Researcher: The target is an AcrR-family DNA-binding transcriptional regulator from Actinomycetes. Its sequence is: MTRDTRTRLLEAGAQLFREQGYAGTGLKQITAAGEAPWGSLYHFFPGGKEQLGAEAVRHSGDRYLRLFDLVFERTEQDVVQSVRDFFQLSVDALQKSDWADGCPIATVALEAASTSEPLRHACAEVFASWEASVAGRLRGAGIAERRAGDLATYVLSAFEGALVLSRAAHDVRPLKVTAEVVAGTLRAELS

The starting design is a 65-residue minibinder: STEEHRRRIKEKAKEFGEPVQTLASDLVANKGTMSHLEKLVYVHALKGQNEDFVREVERDVEAME

Here is the predicted structure of the unmutated complex.
Amino acid sequence: MTRDTRTRLLEAGAQLFREQGYAGTGLKQITAAGEAPWGSLYHFFPGGKEQLGAEAVRHSGDRYLRLFDLVFERTEQDVVQSVRDFFQLSVDALQKSDWADGCPIATVALEAASTSEPLRHACAEVFASWEASVAGRLRGAGIAERRAGDLATYVLSAFEGALVLSRAAHDVRPLKVTAEVVAGTLRAELS
Amino acid sequence: STEEHRRRIKEKAKEFGEPVQTLASDLVANKGTMSHLEKLVYVHALKGQNEDFVREVERDVEAME
């Protein structure tokens, strides 16, 4: 089914920002990739690249939030195994992409959080929603609310750091090491 | 063709009901804009359903590059 033009532009922007960064993506690239007329971008996104960027961050954030949900359901609600599986799938994705696929949110945040308030805000909202999801699953496993929040921040921080290190090194070892330490920490909290 | 391949996957997914129909529909609708991680997670979620169907979905994902 053909998506409407606004959706095609949004998804093209999200894909290009993930692949080549926010600053490295031009509006003409987005309209070409979205198979839309050159002039249509400002029609659908009057705030231009920055508005589209913030919406693309939120769009990617919602799609990635669903990914963790899918992994969690696959493990029959085992949060520790879900974290291990998500790390491993990220290892596989980095290898399949020849080290190109980083986190779509962190990539924008590292580049633009100091220079664009709309992009900073969108990234912060997404990270908060991801932390809330992890925290909720830790609470469901029996961890107290404040501790679950702290552990969710820890898990996300460790994952993003390991991803950055693995991309820079062209080596999955940071992700693999971090997955083991994170899983051990979470398992100790649940015992 | 790509459209024919998509249609075939959606039709075959009907044989398995939910959650397979929803997963297959999402994959078909969004695969052109999915990251490698997104594609791998969707395939992972389908594991254990039907080996021939999962293999067919994997081929479709790989054909997209």

What is the site like?

Modeller: It is mostly helical. Target Tyr64, Leu67, Leu70, Val71, Phe86 and Leu89 form a hydrophobic patch, bordered by charged residues including Arg63, Arg66, Arg74 and Lys96. Every structure and binding outcome here is predicted, and none is measured.

Researcher: Binder His36, in helix 3, touches target Ala93, Lys96, Ser97 and Asp101, with a backbone hydrogen bond to Asp101. Could His36→Arg weaken the interaction?

Modeller: Unlikely; predicted binding stays similar. Arginine keeps only the Ala93 and Lys96 contacts, suggesting the others are dispensable. The start remains our working design, the best so far.

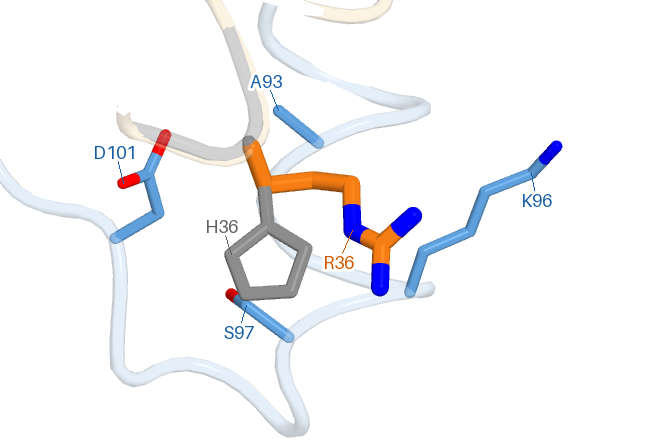
His36→Arg beside target Ala93, Lys96, Ser97 and Asp101, with the old side chain gray, the new orange and target residues blue. Only one of the repeated predictions is pictured each time, with dashes for its possible hydrogen bonds; a bond that most other predictions lack is treated as absent in the text.

Researcher: Binder loop residue Thr33 touches target Glu11 and hydrogen-bonds to Arg18 and Arg63. Is Thr33→Asp/His36→Glu neutral for binding?

Modeller: No, it's predicted to be detrimental. Asp33 forms a salt bridge with target Arg3 but sits near the negative Glu11, and both positions lose their hydrogen bonds. Either replacement could be responsible.

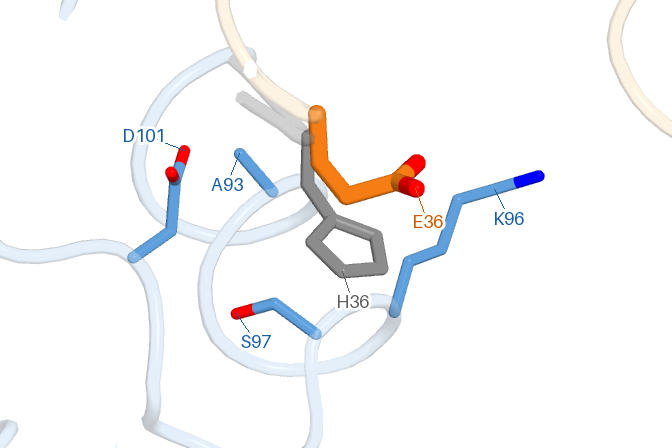
His36→Glu beside target Ala93, Lys96, Ser97 and Asp101.

Researcher: Binder Leu23, in helix 2, touches target Leu70, while His44, in helix 3, meets target Arg74 and Leu89. Is Leu23→Met/His44→Tyr predicted to bind more strongly?

Modeller: No, it appears comparable and isn't kept. Tyr44 reaches target Val71 and hydrogen-bonds to Asp85, but the backbone bond to Arg74 goes, and Met23 only grazes Leu70. Gains and losses may cancel.

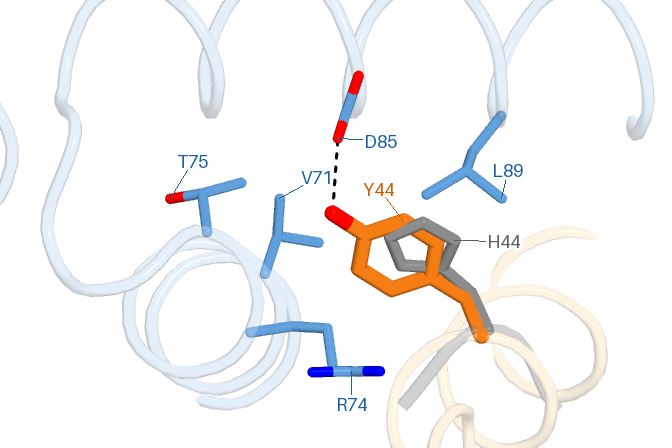
His44→Tyr among target Val71, Arg74, Asp85 and Leu89.

Researcher: Binder Tyr42, in helix 3, lies against target Leu67 and Leu70 and hydrogen-bonds to Arg66. Could Tyr42→Asp weaken the interaction?

Modeller: Yes, predicted binding is far weaker. The variant has no reliable modelled placement, so its contacts are unknown. A short, charged side chain probably suits those leucines poorly.

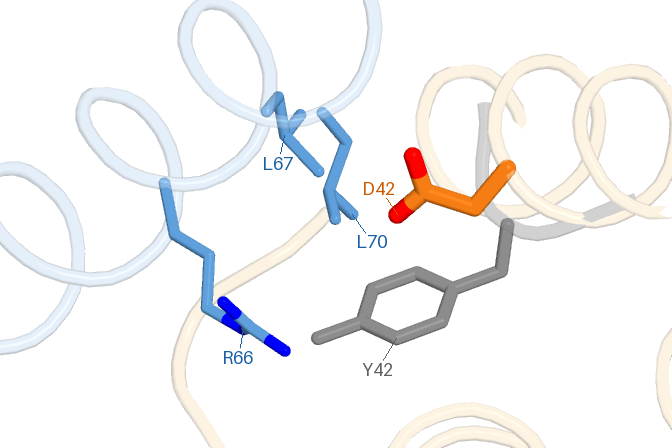
Tyr42→Asp overlaid on the earlier design's pose, beside target Arg66, Leu67 and Leu70.

Researcher: Binder Lys31, in helix 2, has no consistent target contact, and His44 still meets target Arg74 and Leu89. Is Lys31→Phe/His44→Tyr a neutral change?

Modeller: No, it's predicted to be beneficial and becomes the working design. Tyr44 again reaches target Val71 and Asp85, now keeping the backbone bond to Arg74. Its ring and hydroxyl plausibly suit this partly polar edge. Phe31 makes no lasting contact, but neither replacement can take sole credit.

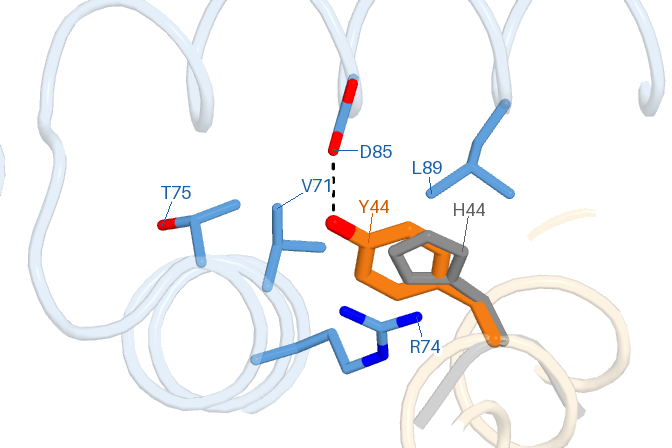
His44→Tyr beside target Val71, Arg74, Asp85 and Leu89.

Researcher: Binder Leu40, in helix 3, rests on target Asp92, Ala93 and Lys96. Is Leu40→Pro predicted to bind more strongly?

Modeller: No, it appears to bind more weakly. Proline loses those contacts and merely brushes target Leu89. Lacking a backbone amide hydrogen, it may also distort the helix.

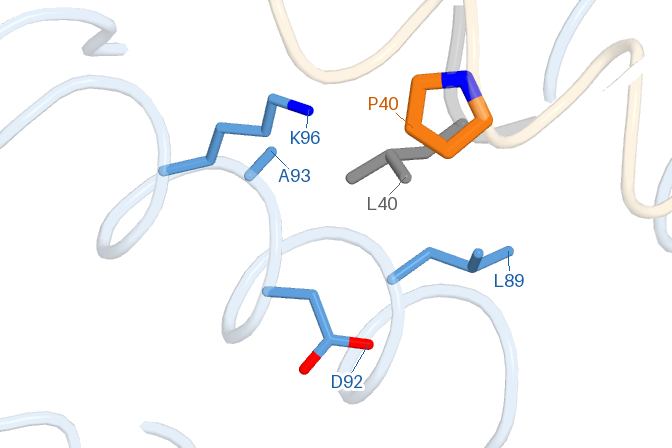
Leu40→Pro near target Leu89, Asp92, Ala93 and Lys96.

Researcher: Binder Gly32, in the loop, just grazes target Gln15. Could Gly32→Gln weaken the interaction?

Modeller: Unlikely; it's expected to stay similar. Glutamine also only grazes Gln15, so the added side chain seems to find little to hold. The working design keeps glycine.

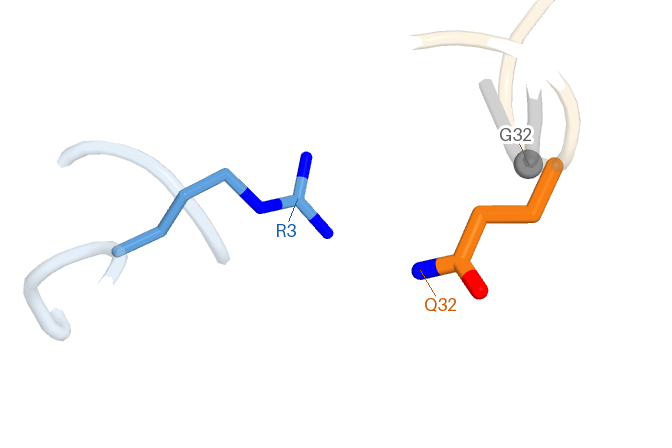
Gly32→Gln with target Arg3.

Researcher: Binder Glu38, in helix 3, forms a salt bridge with target Arg63 and touches Tyr64 and Leu67. Is Glu38→Leu neutral?

Modeller: No, it's predicted to be highly detrimental. Leucine touches all three but cannot pair with the charge, and binder Thr33 loses its hydrogen bonds to Arg63. Glutamate probably both balances that arginine and positions it for the loop.

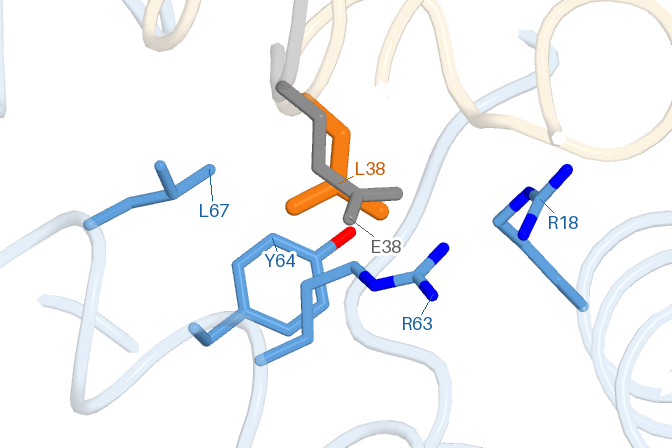
Glu38→Leu among target Arg18, Arg63, Tyr64 and Leu67.

Researcher: Binder Thr33 meets target Glu11 and Arg63, while Val41, in helix 3, touches target Leu67, Leu70 and Leu89. Is Thr33→Lys/Val41→Trp predicted to bind more strongly?

Modeller: No, it appears to bind far more weakly. Lys33 reaches target Ala12, Gln15 and Ala33 but loses Arg63. Trp41 reaches target Phe68 and Phe86, while binder Leu37 and Glu38 lose Leu67. The bulky ring may displace its neighbours, though the two effects can't be separated.

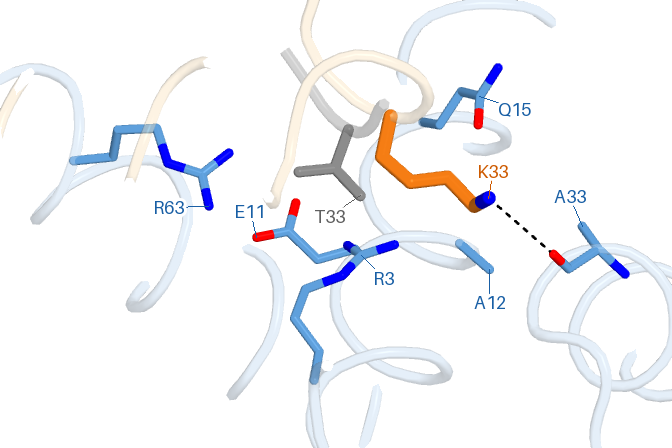
Thr33→Lys near target Glu11, Ala12, Gln15, Ala33 and Arg63.

Researcher: Binder Asp26, in helix 2, forms a salt bridge with target Arg66. Could Asp26→Glu weaken the interaction?

Modeller: Unlikely; it's predicted to strengthen it, and Glu26 joins the working design. The bridge persists, although binder Tyr42 loses its hydrogen bond to Arg66. The extra methylene may let the charges meet more comfortably.

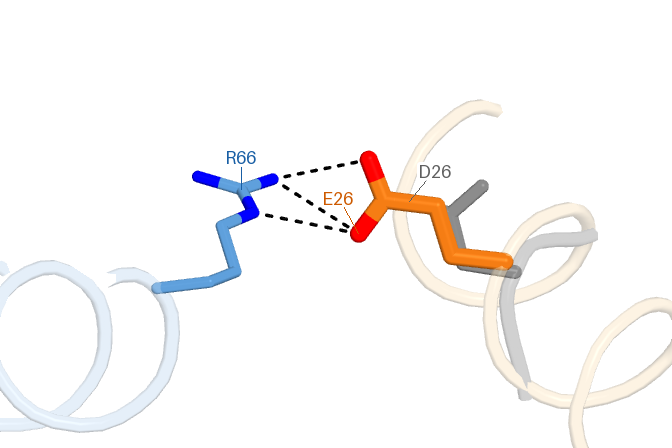
Asp26→Glu beside target Arg66.

Researcher: Binder Val54, in helix 4, makes no regular contact with the target. Is Val54→Gly neutral for binding?

Modeller: No, it's computed to be beneficial and is carried forward. Gly54 doesn't engage the target either. Elsewhere, binder Ala29 gains target Met1, and binder Val41 loses target Leu89. These contacts don't clearly explain the gain.

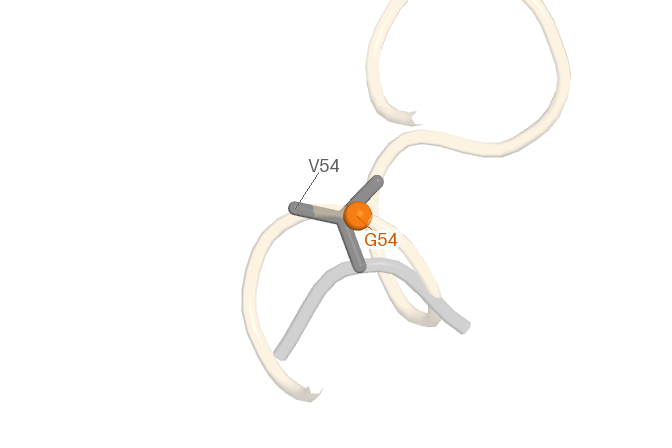
Val54→Gly, with no target residue close enough to draw.

Researcher: Binder Gly48, in helix 3, brushes target Arg74. Is Gly48→Glu predicted to bind more strongly?

Modeller: No, it appears comparable, so glycine stays. Glutamate lies against Arg74 without forming a salt bridge, while binder Tyr44 trades its backbone bond to Arg74 for a hydrogen bond to target Gln77. That may be an even exchange.

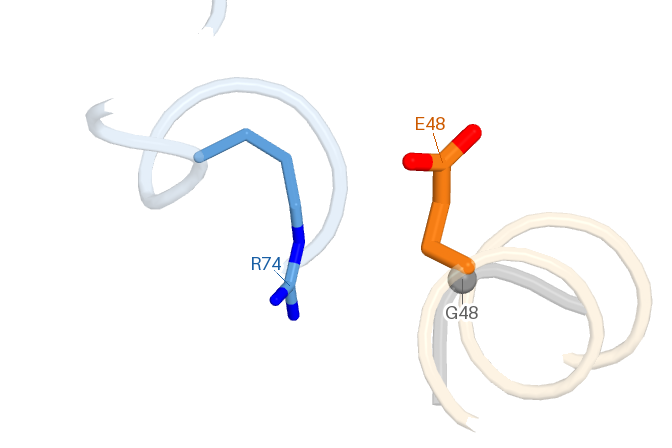
Gly48→Glu beside target Arg74.

Researcher: Binder Met34, in the loop, has only marginal contact with target Arg18 and Arg63. Could Met34→Ser weaken the interaction?

Modeller: Unlikely; modelled binding stays similar, and methionine is retained. Serine hydrogen-bonds to Arg63, perhaps adding little because that arginine already has partners.

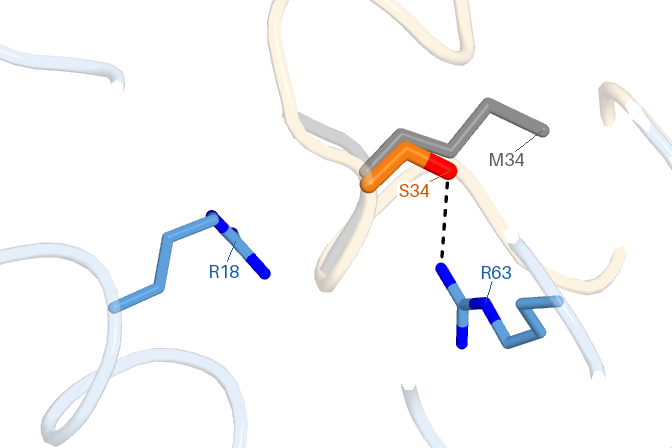
Met34→Ser near target Arg18 and Arg63.

Researcher: Is Met34→Tyr/Glu38→Ile neutral? It changes that same loop residue along with the glutamate paired to target Arg63.

Modeller: No, it's predicted to be detrimental. Tyr34 touches target Gln15, Ile38 keeps only target Leu67, and binder Thr33 loses its backbone bonds to the target. The missing salt bridge is a likely cause, as with Glu38→Leu, though tyrosine may play a part.

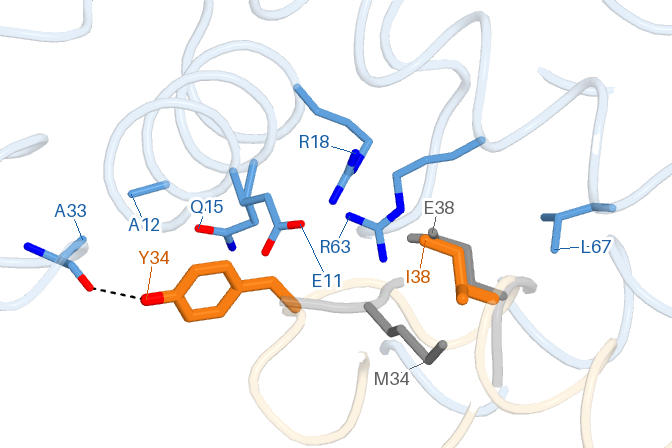
Met34→Tyr/Glu38→Ile near target Gln15, Arg18, Arg63 and Leu67.

Researcher: Binder Arg6, in helix 1, has no persistent target contact, and Gly48 skims target Arg74. Is Arg6→Leu/Gly48→Ala predicted to bind more strongly?

Modeller: No, it appears comparable, and neither is kept. Leu6 stays off the interface, while Ala48 rests against Arg74. As with glutamate there, closer contact seems to bring no net benefit.

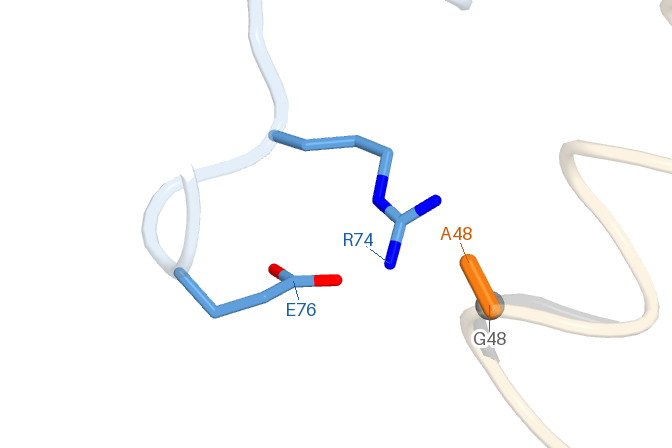
Gly48→Ala beside target Arg74 and Glu76.

Researcher: Binder Met34 grazes target Arg18 and Arg63, and Glu62, in helix 4, grazes target Lys96. Could Met34→Ala/Glu62→Lys weaken the interaction?

Modeller: Unlikely; it's expected to stay similar, leaving the working design unchanged. Ala34 remains marginal. Lys62 puts a positive charge near Lys96, but may be too peripheral for the repulsion to matter.

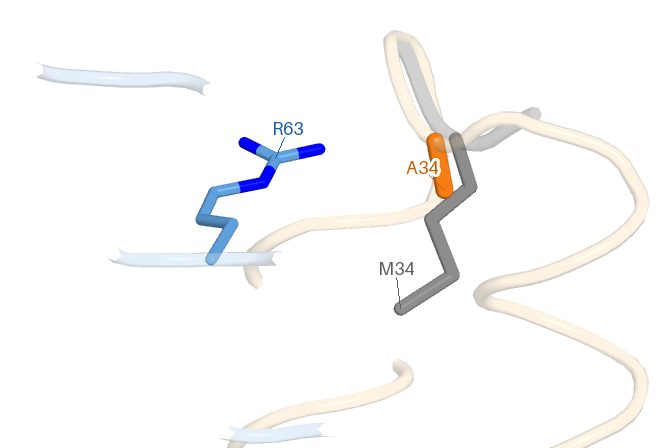
Met34→Ala beside target Arg63.

Researcher: Binder Ser35, in the loop, touches target Arg18 and hydrogen-bonds to Tyr64, while binder Tyr42 covers target Leu67 and Leu70. Is Ser35→Arg/Tyr42→Leu neutral?

Modeller: No, it's predicted to be detrimental. Arg35 gains a salt bridge with target Asp101, but loses the Tyr64 hydrogen bond and sits near the positive Arg18. Leu42 hardly reaches Leu70, and binder Thr33 loses its backbone bonds to the target. A disturbed loop, lost aromatic packing or both could account for it.

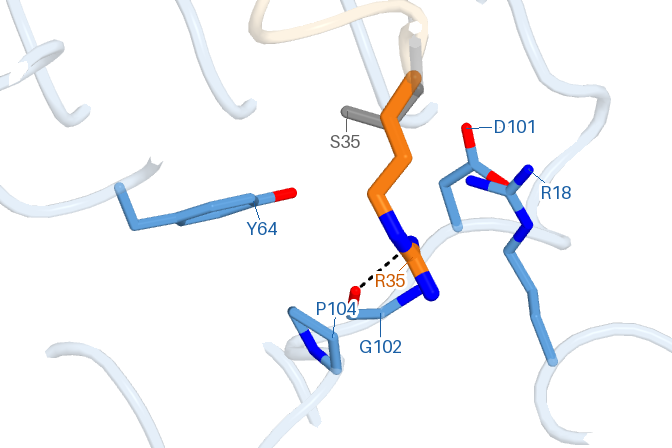
Ser35→Arg among target Arg18, Tyr64, Asp101, Gly102 and Pro104.

Researcher: Which design comes out best overall?

Modeller: The one carrying Asp26→Glu/Lys31→Phe/His44→Tyr/Val54→Gly. It is predicted to bind far better than the start, with a confidently modelled interface. Its sequence is: STEEHRRRIKEKAKEFGEPVQTLASELVANFGTMSHLEKLVYVYALKGQNEDFGREVERDVEAME

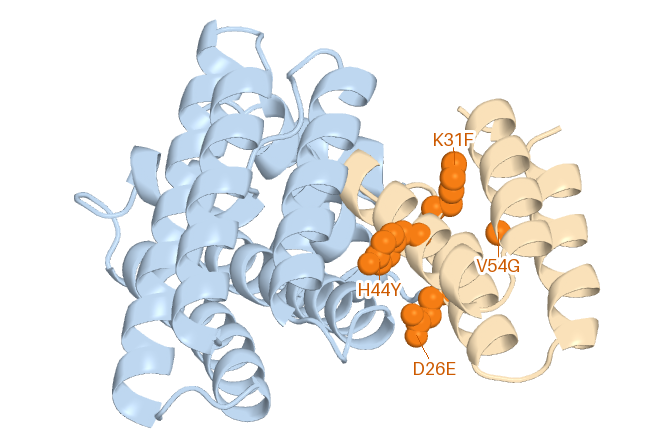
The final complex, with the target pale blue, the binder pale orange and side chains that differ from the start as orange spheres.

Researcher: What does this target want from a binder?

Modeller: The predictions favor a helix that covers the hydrophobic patch and its rim with binder Leu37, Leu40, a compact Val41 and an aromatic Tyr42. They favor acidic partners for the target's arginines: binder Glu38 for Arg63, and glutamate over aspartate at binder position 26 for Arg66. Small hydroxyl side chains at binder positions 33 and 35 appear to suit the loop, though that evidence comes from paired replacements. Binder Tyr44 is favored together with Phe31, and Gly54 for unclear reasons, while positions 32, 34 and 48 tolerate change without evident gain.

They disfavor a hydrophobic residue at binder position 38, proline at 40 and aspartate at 42. Less certainly, they also argue against charges at 33 or 35 and a bulky ring at 41.